# Shaping an antibody against a Vibrio fructose phosphotransferase

Our target was a protein-N(pi)-phosphohistidine--D-fructose phosphotransferase from Vibrio, or possibly one domain of it. The site was a largely helical surface, bordered by a loop and strands, that mixed hydrophobic and charged side chains.

The target sequence: MNIVAVTSCISGVAYTYMAAELLEQHCQQRNINVVIETQGAFGSGFTLHDEDIRNADVAVLIADGDIKGFQRFDNCRQIKTDITHFLRNQLPLLKALDEIKGMPANTVKTV

The starting antibody Fv: VH: QVQLQESGPGLVKPSETLSLTCTVSGYSITGYQILNWIRQPFGKGLEWMGYIVGESRNTFNPSLKNRVTISRDTSKNQFSLKLSSVTAADTAVYYCARLDSDIMSLYWGQGTTVTVSS VL: DIQMTQSPSSLSASVGDRVTITCRASQDISIPLNWYQQKPGKAPKLLIYYADSLASGVPSRFSGSGSGTDYTFTISSLQPEDIATYFCQQWETDPLTFGGGTKLEIK

Here is the predicted structure of the unmutated complex.
Amino acid sequence: MNIVAVTSCISGVAYTYMAAELLEQHCQQRNINVVIETQGAFGSGFTLHDEDIRNADVAVLIADGDIKGFQRFDNCRQIKTDITHFLRNQLPLLKALDEIKGMPANTVKTV
Amino acid sequence: QVQLQESGPGLVKPSETLSLTCTVSGYSITGYQILNWIRQPFGKGLEWMGYIVGESRNTFNPSLKNRVTISRDTSKNQFSLKLSSVTAADTAVYYCARLDSDIMSLYWGQGTTVTVSS
Amino acid sequence: DIQMTQSPSSLSASVGDRVTITCRASQDISIPLNWYQQKPGKAPKLLIYYADSLASGVPSRFSGSGSGTDYTFTISSLQPEDIATYFCQQWETDPLTFGGGTKLEIK
């Protein structure tokens, strides 16, 4: 399974990077390939390449508000979650990843 | 087991630059980790100095008036503090600390005392 | 910046007493309110994270509670080894800030 992800937090840069670290660790434990774009107060970090998005089975969006360039994921399966909820408990998102794999294209789950 | 150890000179002359290194073992400092410097003047409270995250992203305590530089060297598994133009007020115990994202709290180094004196 | 007002600044109590320390944040905190113990000459040690969760290996006599702006740390039955300074810490926003500390002594 290949995923792309965006982490974004309006209230603090630290949450953006904590979420990225936790997601990467959980994906590594499950042998899931993940490419993460961090959005935040520092301006542009790494930006997902179009090839990353095309190769992804799922887009994972972890944020406390709107994500820059959300339209890039319009044709992906999507899992959306609030960044503070994800930081407290990663299990709902990880369960959604297991469930969405067999669902139709453009399925959107909010956890 | 993760361990953090501060090293550097224990005595620094006024107006010089204080330079400390934190060596991390048992864990690789890459990517998304938030790596902090915190100090404690003798008999006083804790003061956060700043952190580094990613390749060059820093956030610093504004009260330190841009005297702080934090850098990392992933090939040595180290990150470093420089504090310029020190005075006796900069005499403190200096701690490096890594953010533990699982519990959103700090994992502290052992601490090293730096005295600023002529 | 979020200011953490910790009280009392010092406290003297007897072995077996219930000890209560408070922190008040200048604005609401949703996630990271932590409590640390610092013994003389040692680095701070995490006791409580997420306001009320016990860190690994921490005795059950330590507890935390609170939400929003008001947070409480409790030692249910003070032991001699609990002599230390205690700090709260927030990271809801940068900069990271600490309470001023509470020095706990046995009378």
């Amino acid at each position: 399974m290949n995923i792309v992800a965006v982490t974004s937090c309006i209230s603090g840069v630290a949450y953006t990077y904590m979420a990225a670290e936790l997601l990467e660790q959980h994906c590594q434990q499950r042998n899931i390939n993940v490419v993460i774009e961090t959005q935040g107060a520092f301006g542009s970090g790494f930006t997902l390449h179009d090839e990353d998005i095309r190769n992804a089975d799922v887009a994972v969006l972890i944020a406390d508000g709107d994500i820059k360039g959300f339209q890039r994921f319009d044709n992906c399966r999507q899992i959306k979650t609030d960044i503070t909820h994800f930081l407290r408990n990663q299990l709902p998102l990880l369960k959604a990843l297991d469930e969405i794999k067999g669902m139709p294209a453009n399925t959107v789950k909010t956890v | 087991q993760v361990q953090l150890q501060e090293s550097g000179p224990g005595l620094v002359k006024p107006s010089e630059t204080l330079s400390l290194t934190c060596t991390v073992s048992g864990y690789s400092i890459t990517g998304y980790q938030i790596l902090n410097w915190i100090r404690q003047p003798f008999g006083k409270g804790l003061e956060w100095m700043g952190y580094i995250v990613g390749e060059s992203r820093n956030t610093f305590n504004p009260s330190l008036k841009n005297r702080v530089t934090i850098s990392r060297d992933t090939s040595k598994n180290q990150f470093s503090l420089k504090l310029s133009s020190v005075t006796a007020a900069d005499t403190a115990v200096y701690y490096c600390a890594r953010l533990d994202s699982d519990i959103m709290s700090l994992y502290w180094g052992q601490g090293t005392t730096v005295t600023v004196s002529s | 910046d979020i200011q953490m007002t910790q009280s009392p600044s010092s406290l003297s109590a007897s072995v077996g007493d219930r000890v209560t320390i408070t922190c008040r944040a200048s604005q609401d905190i949703s996630i990271p309110l932590n409590w640390y113990q610092q013994k003389p000459g040692k680095a701070p040690k995490l006791l409580i994270y997420y306001a009320d969760s016990l860190a690994s290996g921490v005795p059950s006599r330590f507890s935390g509670s609170g939400s929003g702006t008001d947070y409480t740390f409790t030692i249910s039955s003070l032991q001699p080894e609990d002599i230390a300074t205690y700090f709260c810490q927030q990271w809801e926003t940068d900069p990271l800030t600490f309470g001023g500390g509470t020095k706990l002594e046995i009378k």

None of these binders was made or tested, so the structures and binding effects are all predictions. Numbering runs sequentially along each chain, not by an antibody scheme. Binder residues carry a VH or VL label, and unlabelled residues are the target's. At each step, a script made substitutions in the best design so far, which we'll call the reference.

## VH G31R/R57I/D102L and VL E92R

Against the target, the VH G31R/R57I/D102L plus VL E92R variant was predicted to perform better than the start, and it became the reference. VH Arg31 formed a salt bridge with Glu24, where glycine had made no lasting contact. VH Ile57 kept arginine's packing against Tyr17 and added Val13, while VH Leu102 settled against Leu22, which aspartate had only grazed.

Matching charge and hydrophobicity probably outweighed the hydrogen bonds lost, from VL Glu92 to Tyr15 and from VH Tyr27 to Glu21 and Gln25.

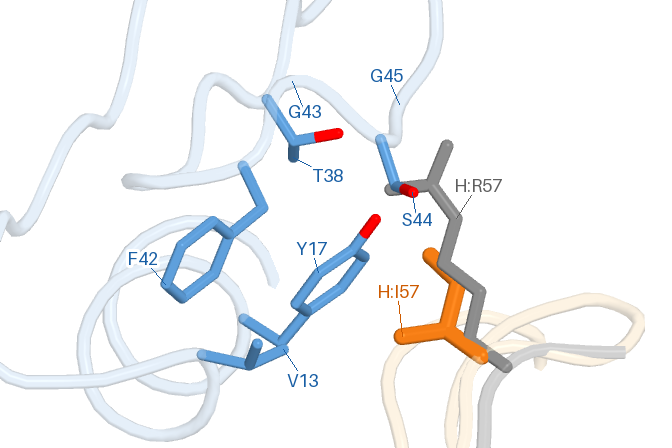
VH R57I, with the old side chain gray, the new one orange, and target residues including Val13 and Tyr17 blue. Throughout, dashed lines are the polar contacts of just the one model drawn; the text counts only contacts that most of the models share.

## VH Y51V/T59W/M104V and VL Y50Q

Let's talk about VH Y51V/T59W/M104V with VL Y50Q. It hurt predicted binding. Removing VH Tyr51 and VL Tyr50 broke hydrogen bonds to the backbones of Ala14 and Leu87, respectively. VH Val104 reached only Met18, whereas methionine had also covered Tyr15 and Leu87. New packing by VH Trp59 against Val13, Tyr17 and Phe42 apparently could not compensate.

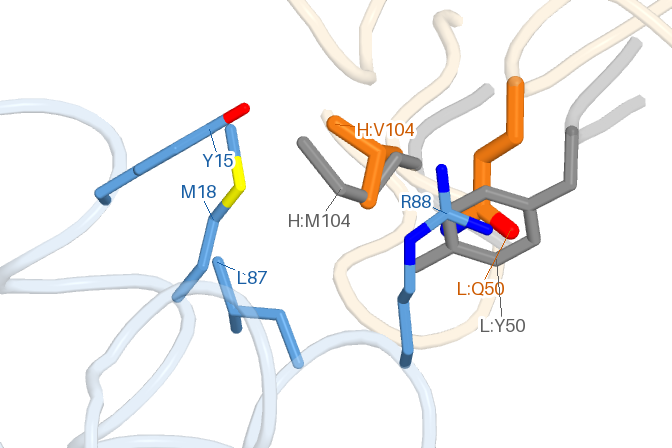
VH M104V and VL Y50Q beside Tyr15, Met18, Leu87 and Arg88.

## VH R31D/Y32F/Y51R/T59I

For VH R31D/Y32F/Y51R/T59I, predicted affinity fell far below the reference's. VH Asp31 gave up the salt bridge to Glu24 and brought negative charge toward an acidic patch. VH Arg51 lost tyrosine's hold on Ala14. Since VH Phe32 preserved the ring's packing, those losses seemed the likelier causes.

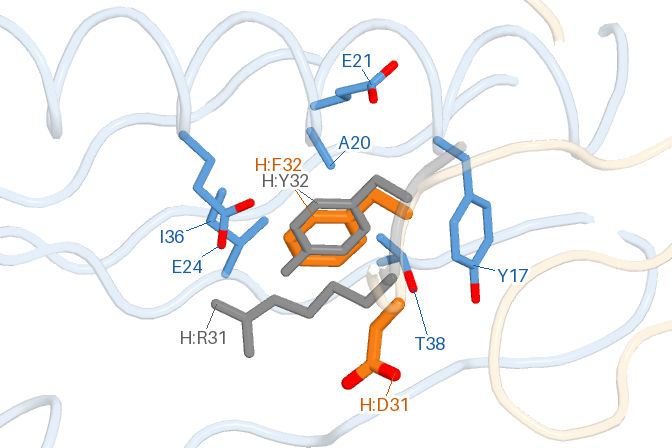
VH Y32F and R31D near Tyr17, Glu21, Glu24 and Ile36.

## VH I57T and VL I31F/P32Y

Given VH I57T and VL I31F/P32Y, modelled binding dropped. The smaller, more polar VH Thr57 only skimmed Val13 and Tyr17. VL Tyr32 gained packing against Tyr15 and Thr84, but VL Phe31 lost isoleucine's contacts with Thr84 and Arg88. The salt bridge to Glu24 also disappeared.

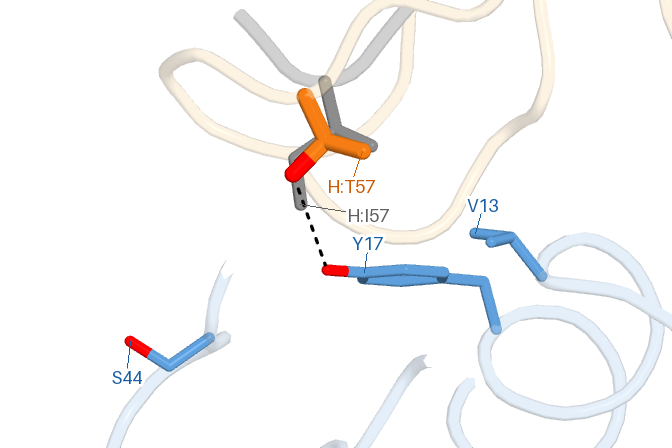
VH I57T beside Val13, Tyr17 and Ser44.

## VH I57E/L102E/M104G and VL D94L

The VH I57E/L102E/M104G plus VL D94L variant was predicted to perform worse than the reference. VH Glu57 hydrogen-bonded to Tyr17 but left Val13, and VH Glu102 placed a charge beside hydrophobic Leu22. VH Gly104 surrendered methionine's packing, VL Leu94 picked up Ala14, and the Glu24 salt bridge was lost. Drawing two carboxylates partly out of water may have been costly.

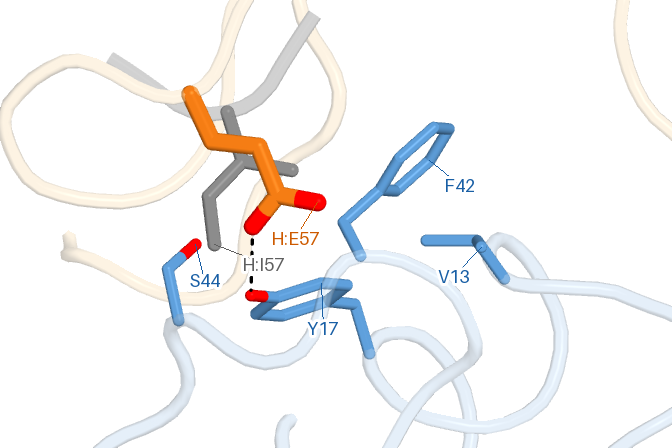
VH I57E with Val13, Tyr17, Phe42 and Ser44.

## VH Q33H/M104G

Let's turn to VH Q33H/M104G. It helped predicted binding, and the pair was carried forward. VH His33 hydrogen-bonded to Glu21, which glutamine had scarcely reached. VH Gly104 again gave up packing, but VH Ser101 now pressed against Glu21 and VL Trp91 against Tyr15. VH Arg31 traded its salt bridge for a hydrogen bond to the Ile36 backbone, while VH Tyr32 left Tyr17 and Ile36.

Removing methionine perhaps let neighbouring loops settle closer. Still, glycine had now appeared in both a loss and a gain, so its own contribution remained uncertain.

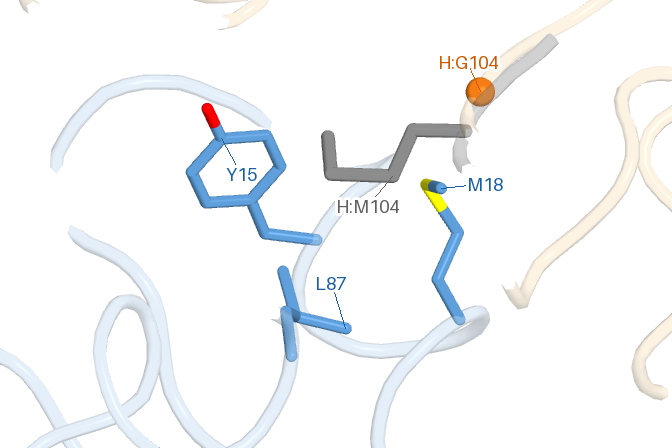
VH M104G beside Tyr15, Met18 and Leu87.

## VH Y32N and VL Y50F

For VH Y32N with VL Y50F, computed affinity fell sharply. VH Asn32 still hydrogen-bonded to Glu24 but no longer packed against it, while VL Phe50 stayed against Arg88. Losing the broad ring of VH Tyr32 may have mattered, although these modest contact changes did not explain so large a fall.

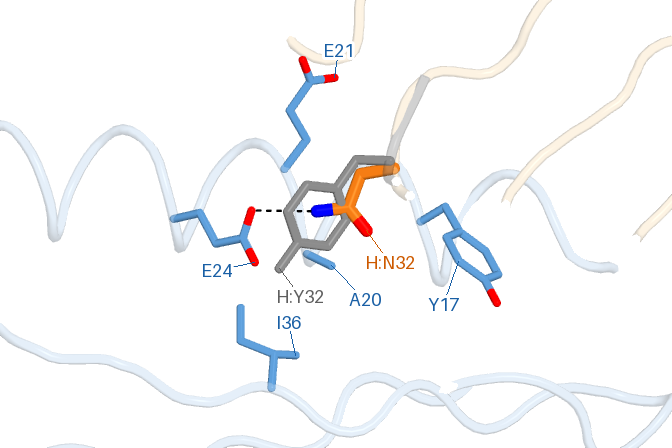
VH Y32N near Ala20, Glu21 and Glu24.

## VL W91N/R92K/T93K/D94T

Predicted binding, given VL W91N/R92K/T93K/D94T, dropped. VL Trp91 had covered Tyr15 and Met18, whereas asparagine offered only a backbone hydrogen bond to Tyr15. Neither lysine kept its predecessor's hydrogen bond to Ser11. VL Thr94 bonded to the Gly12 backbone instead of Val13's, but the loop had lost both aromatic surface and polar anchors.

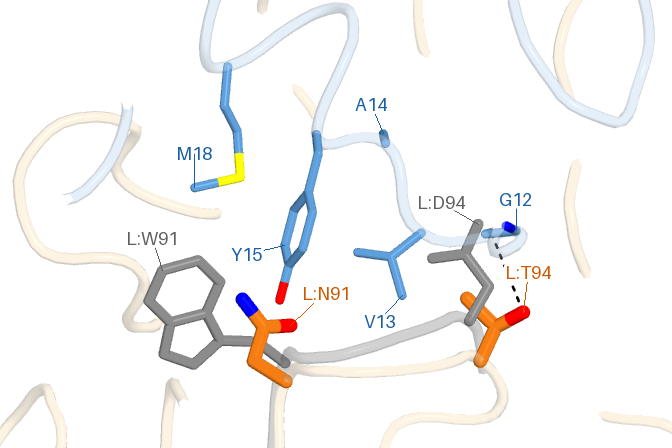
VL D94T and W91N with Gly12, Val13, Tyr15 and Met18.

## VH Y32N/I34N/D100F

Against the target, VH Y32N/I34N/D100F performed far worse than the reference in the prediction. The variant could not be placed reliably, so its contacts were unknown. VH Tyr32 had lain across Ala20, Glu21 and Glu24, and VH Ile34 against Ala14 and Tyr17. Two small polar replacements plausibly undermined that grip on the helix.

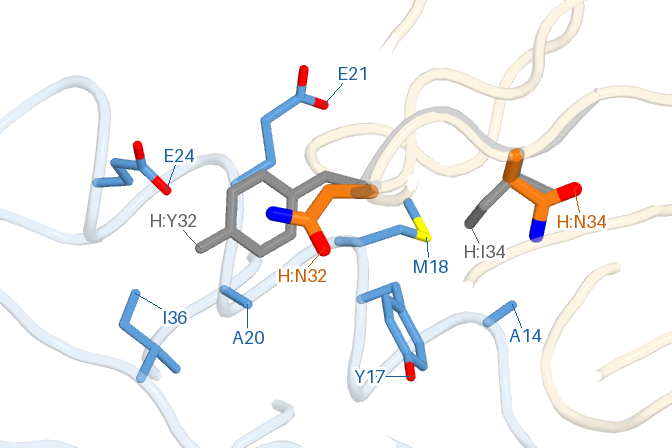
VH Y32N and I34N, laid onto the reference pose, near Ala14, Tyr17 and Glu24.

## VH I57L/G104T and VL Y50R

Now consider VH I57L/G104T with VL Y50R. It badly hurt predicted binding. VH Leu57 only brushed Val13 and Tyr17, suggesting that isoleucine's shape mattered beyond its hydrophobicity. VH Thr104 reached Met18, but VL Trp91 lost both Met18 and Tyr15, possibly through crowding. VL Arg50 replaced tyrosine's packing against Arg88 with a nearby like charge.

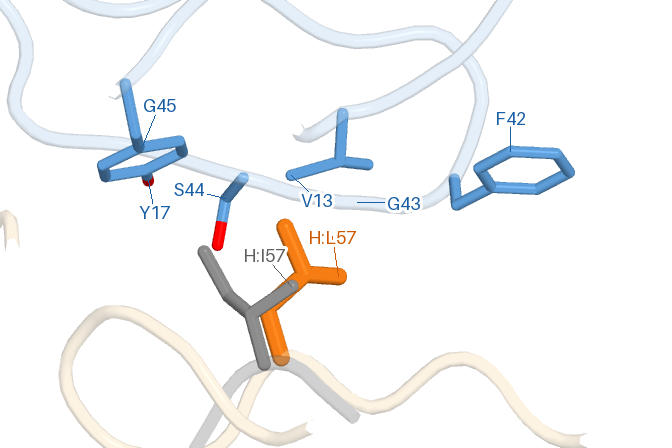
VH I57L beside Val13, Tyr17 and Phe42.

## VH R31Y/Y32K/I57F and VL R92S

For VH R31Y/Y32K/I57F with VL R92S, expected affinity fell steeply. VH Lys32 formed a salt bridge with Glu24 but abandoned Ala20 and Glu21. VH Tyr31 lost the Ile36 backbone bond, VH Phe57 exchanged Tyr17 for Phe42, and VL Ser92 released Ser11. VL Trp91 lost its packing too. Even with another salt bridge, from VL Asp52 to Arg88, charge pairing apparently could not replace close fit.

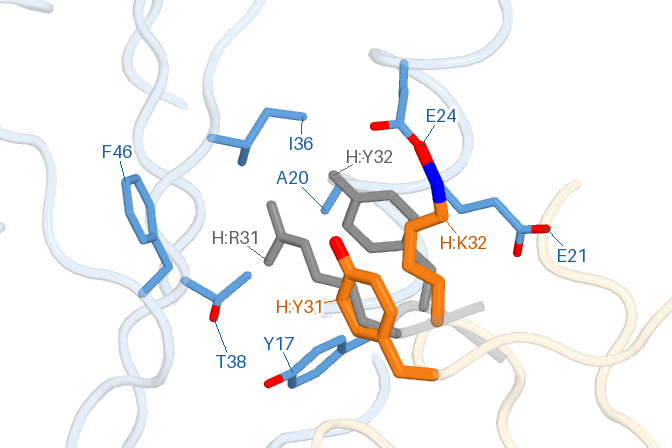
VH Y32K and R31Y near Glu21, Glu24, Ile36 and Phe46.

## VH S56N/L106F and VL S30D

Given VH S56N/L106F and VL S30D, modelled binding rose, and this variant became the reference. None of these positions held a lasting target contact before or after. Instead, the unchanged VH Glu55 gained a hydrogen bond to Tyr17 and packing against Gly45 and Phe46. An indirect shift in loop shape was plausible, but the contacts did not identify the substitution responsible.

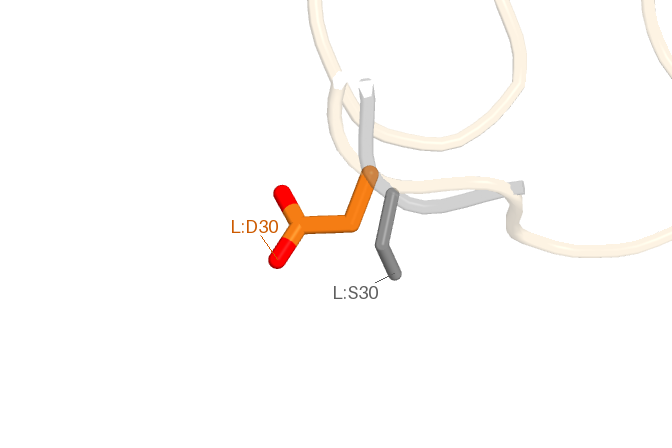
VL S30D, with no target residue near enough to be drawn.

## VH Y51L/V53A/T59V

The VH Y51L/V53A/T59V variant was predicted to perform about on par with the reference, which stayed in place. VH Leu51 lost tyrosine's packing and its bond to the Ala14 backbone. However, VH Ala53 still met Tyr17, VH Val59 gained Val13, and VH Tyr32 regained Tyr17 and Ile36. The added packing may have offset the losses.

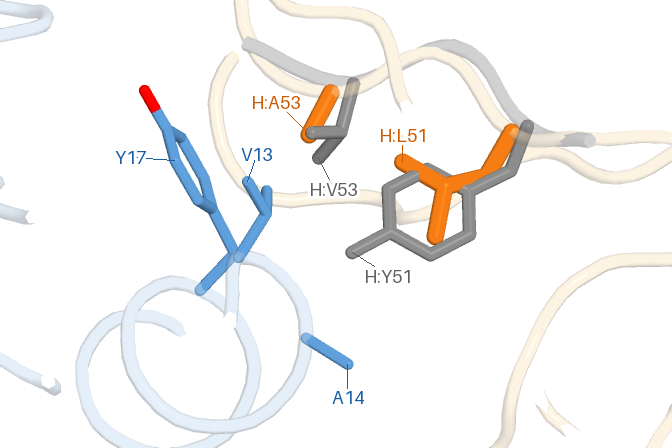
VH V53A and Y51L with Val13, Ala14 and Tyr17.

## VH Y32I/E55Y/I57G and VL R92F

Let's talk about VH Y32I/E55Y/I57G with VL R92F. It weakened predicted binding. VH Tyr55 lost glutamate's contacts with Tyr17, Gly45 and Phe46, and VH Gly57 had no side chain to cover Val13 and Tyr17. VL Phe92 rested against Ser11 without arginine's hydrogen bond. VH Ile32 retained tyrosine's packing partners, so the damage may have lain mostly elsewhere.

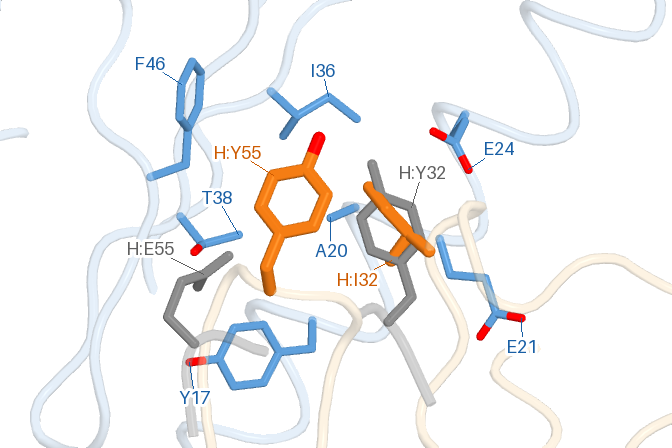
VH Y32I and E55Y near Tyr17, Glu21, Glu24 and Phe46.

## VH Y32H/I34K/G54A and VL D94E

For VH Y32H/I34K/G54A with VL D94E, computed affinity fell far below the reference's, and no trustworthy binding arrangement emerged. VH Lys34 put a charge where isoleucine had met Ala14 and Tyr17, a likely mismatch. But the helix-covering VH Tyr32 and backbone-binding VL Asp94 had changed too, leaving the cause open.

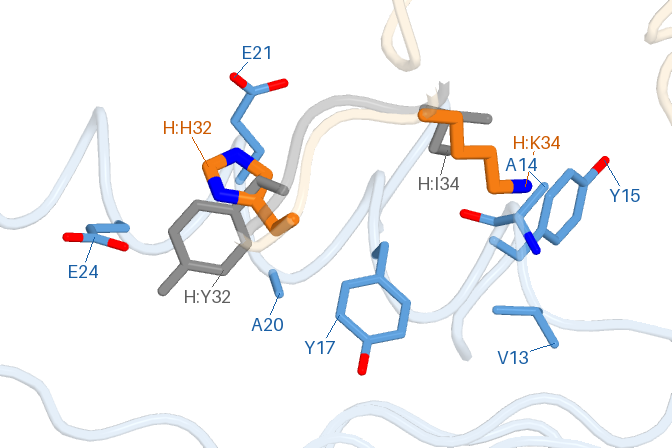
VH Y32H and I34K, laid onto the reference pose, near Ala14, Tyr17 and Glu21.

## VH I57T/D100N and VL Y50L

With VH I57T/D100N and VL Y50L, predicted binding dropped. VH Thr57 held Val13 but lost Tyr17, again covering less than isoleucine. Hydrogen bonds from other VH residues to Tyr17, Glu24 and Ile36 also vanished. VH Asn100 remained peripheral, and VL Leu50 still leaned on Arg88.

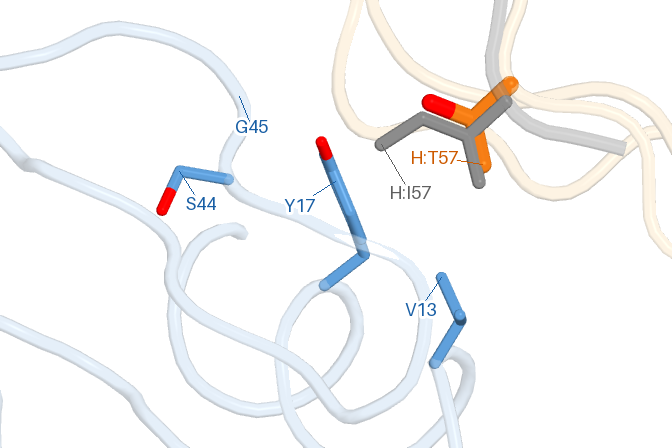
VH I57T with Val13, Tyr17, Ser44 and Gly45.

## VH S101K/G104Y and VL Y50T/T93K

Against the target, VH S101K/G104Y with VL Y50T/T93K was predicted to perform far worse. VH Lys101 turned serine's hydrogen bond to Glu21 into a salt bridge, and VH Tyr104 reached Tyr15 and Met18. Yet VL Thr50 lost Arg88, and VL Lys93 lost the bond to the Ser11 backbone. VH Ile34 also left Tyr17 and VH Leu102 left Leu22, suggesting that the added bulk disturbed the fit.

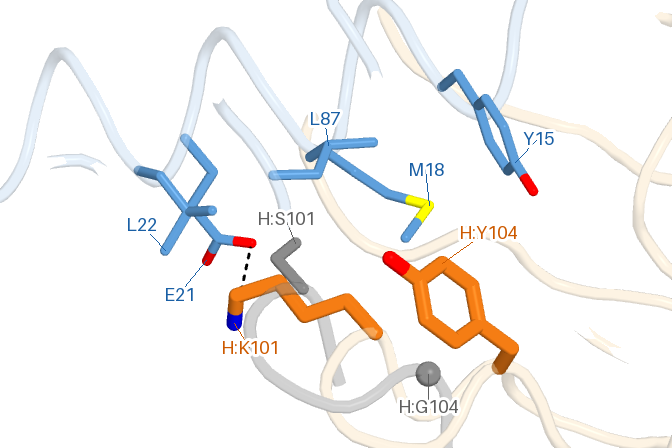
VH S101K and G104Y beside Tyr15, Met18, Glu21 and Leu22.

## VH V53Q and VL Y50L

Let's look at VH V53Q with VL Y50L. It greatly hurt predicted binding and left the binder's placement uncertain. VH Val53 had rested against Tyr17, where a longer, polar glutamine may have fitted poorly. VL Leu50 had previously preserved contact with Arg88, which cast suspicion on the glutamine without isolating it.

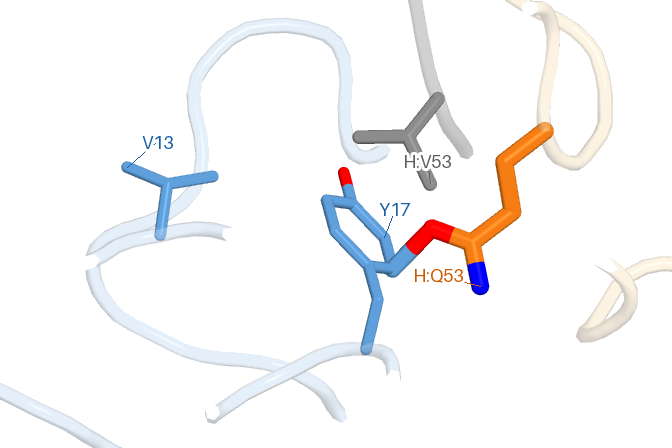
VH V53Q beside Val13 and Tyr17.

## The substitutions carried forward

The best design came from the twelfth step and carried VH G31R/Q33H/S56N/R57I/D102L/M104G/L106F and VL S30D/E92R. It was predicted to bind far better than the start, with a confidently modelled interface.

Its sequence: VH: QVQLQESGPGLVKPSETLSLTCTVSGYSITRYHILNWIRQPFGKGLEWMGYIVGENINTFNPSLKNRVTISRDTSKNQFSLKLSSVTAADTAVYYCARLDSLIGSFYWGQGTTVTVSS VL: DIQMTQSPSSLSASVGDRVTITCRASQDIDIPLNWYQQKPGKAPKLLIYYADSLASGVPSRFSGSGSGTDYTFTISSLQPEDIATYFCQQWRTDPLTFGGGTKLEIK

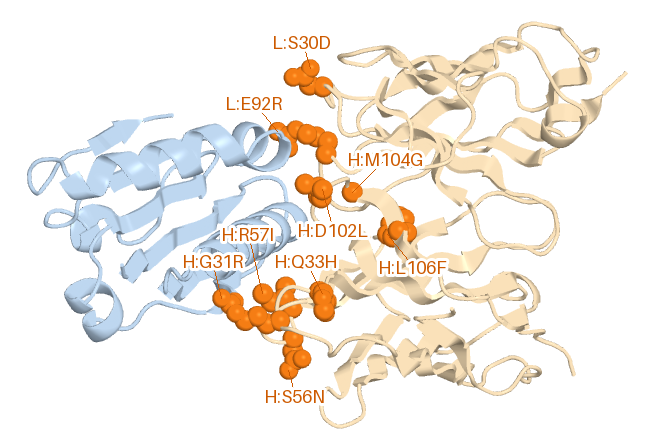
The whole final complex, with the target pale blue, the binder pale orange, and side chains that differ from the start as orange spheres.

So what did this target want? Substitutions always came in groups, which makes each preference an inference. The predictions favored close packing along the helix: tyrosine at VH 32, isoleucine at VH 34 and 57, a small nonpolar residue at VH 53, and leucine at VH 102. Tryptophan at VL 91 covered Tyr15 and Met18, with glycine at VH 104 perhaps leaving it room. Tyrosine at VL 50 lay against Arg88, and every variant replacing it fared worse.

Around that core, the predictions favored hydrogen-bonding side chains: VH Arg31 for the Ile36 backbone, VH Glu55 for Tyr17, VH Ser101 for Glu21, and VL Arg92, Thr93 and Asp94 for the target's Ser11 and Val13. They disfavored variants with polar replacements at VH 34, 53 or 57, added bulk at VH 104, like charges near Glu24 or Arg88, or salt bridges gained at the expense of packing.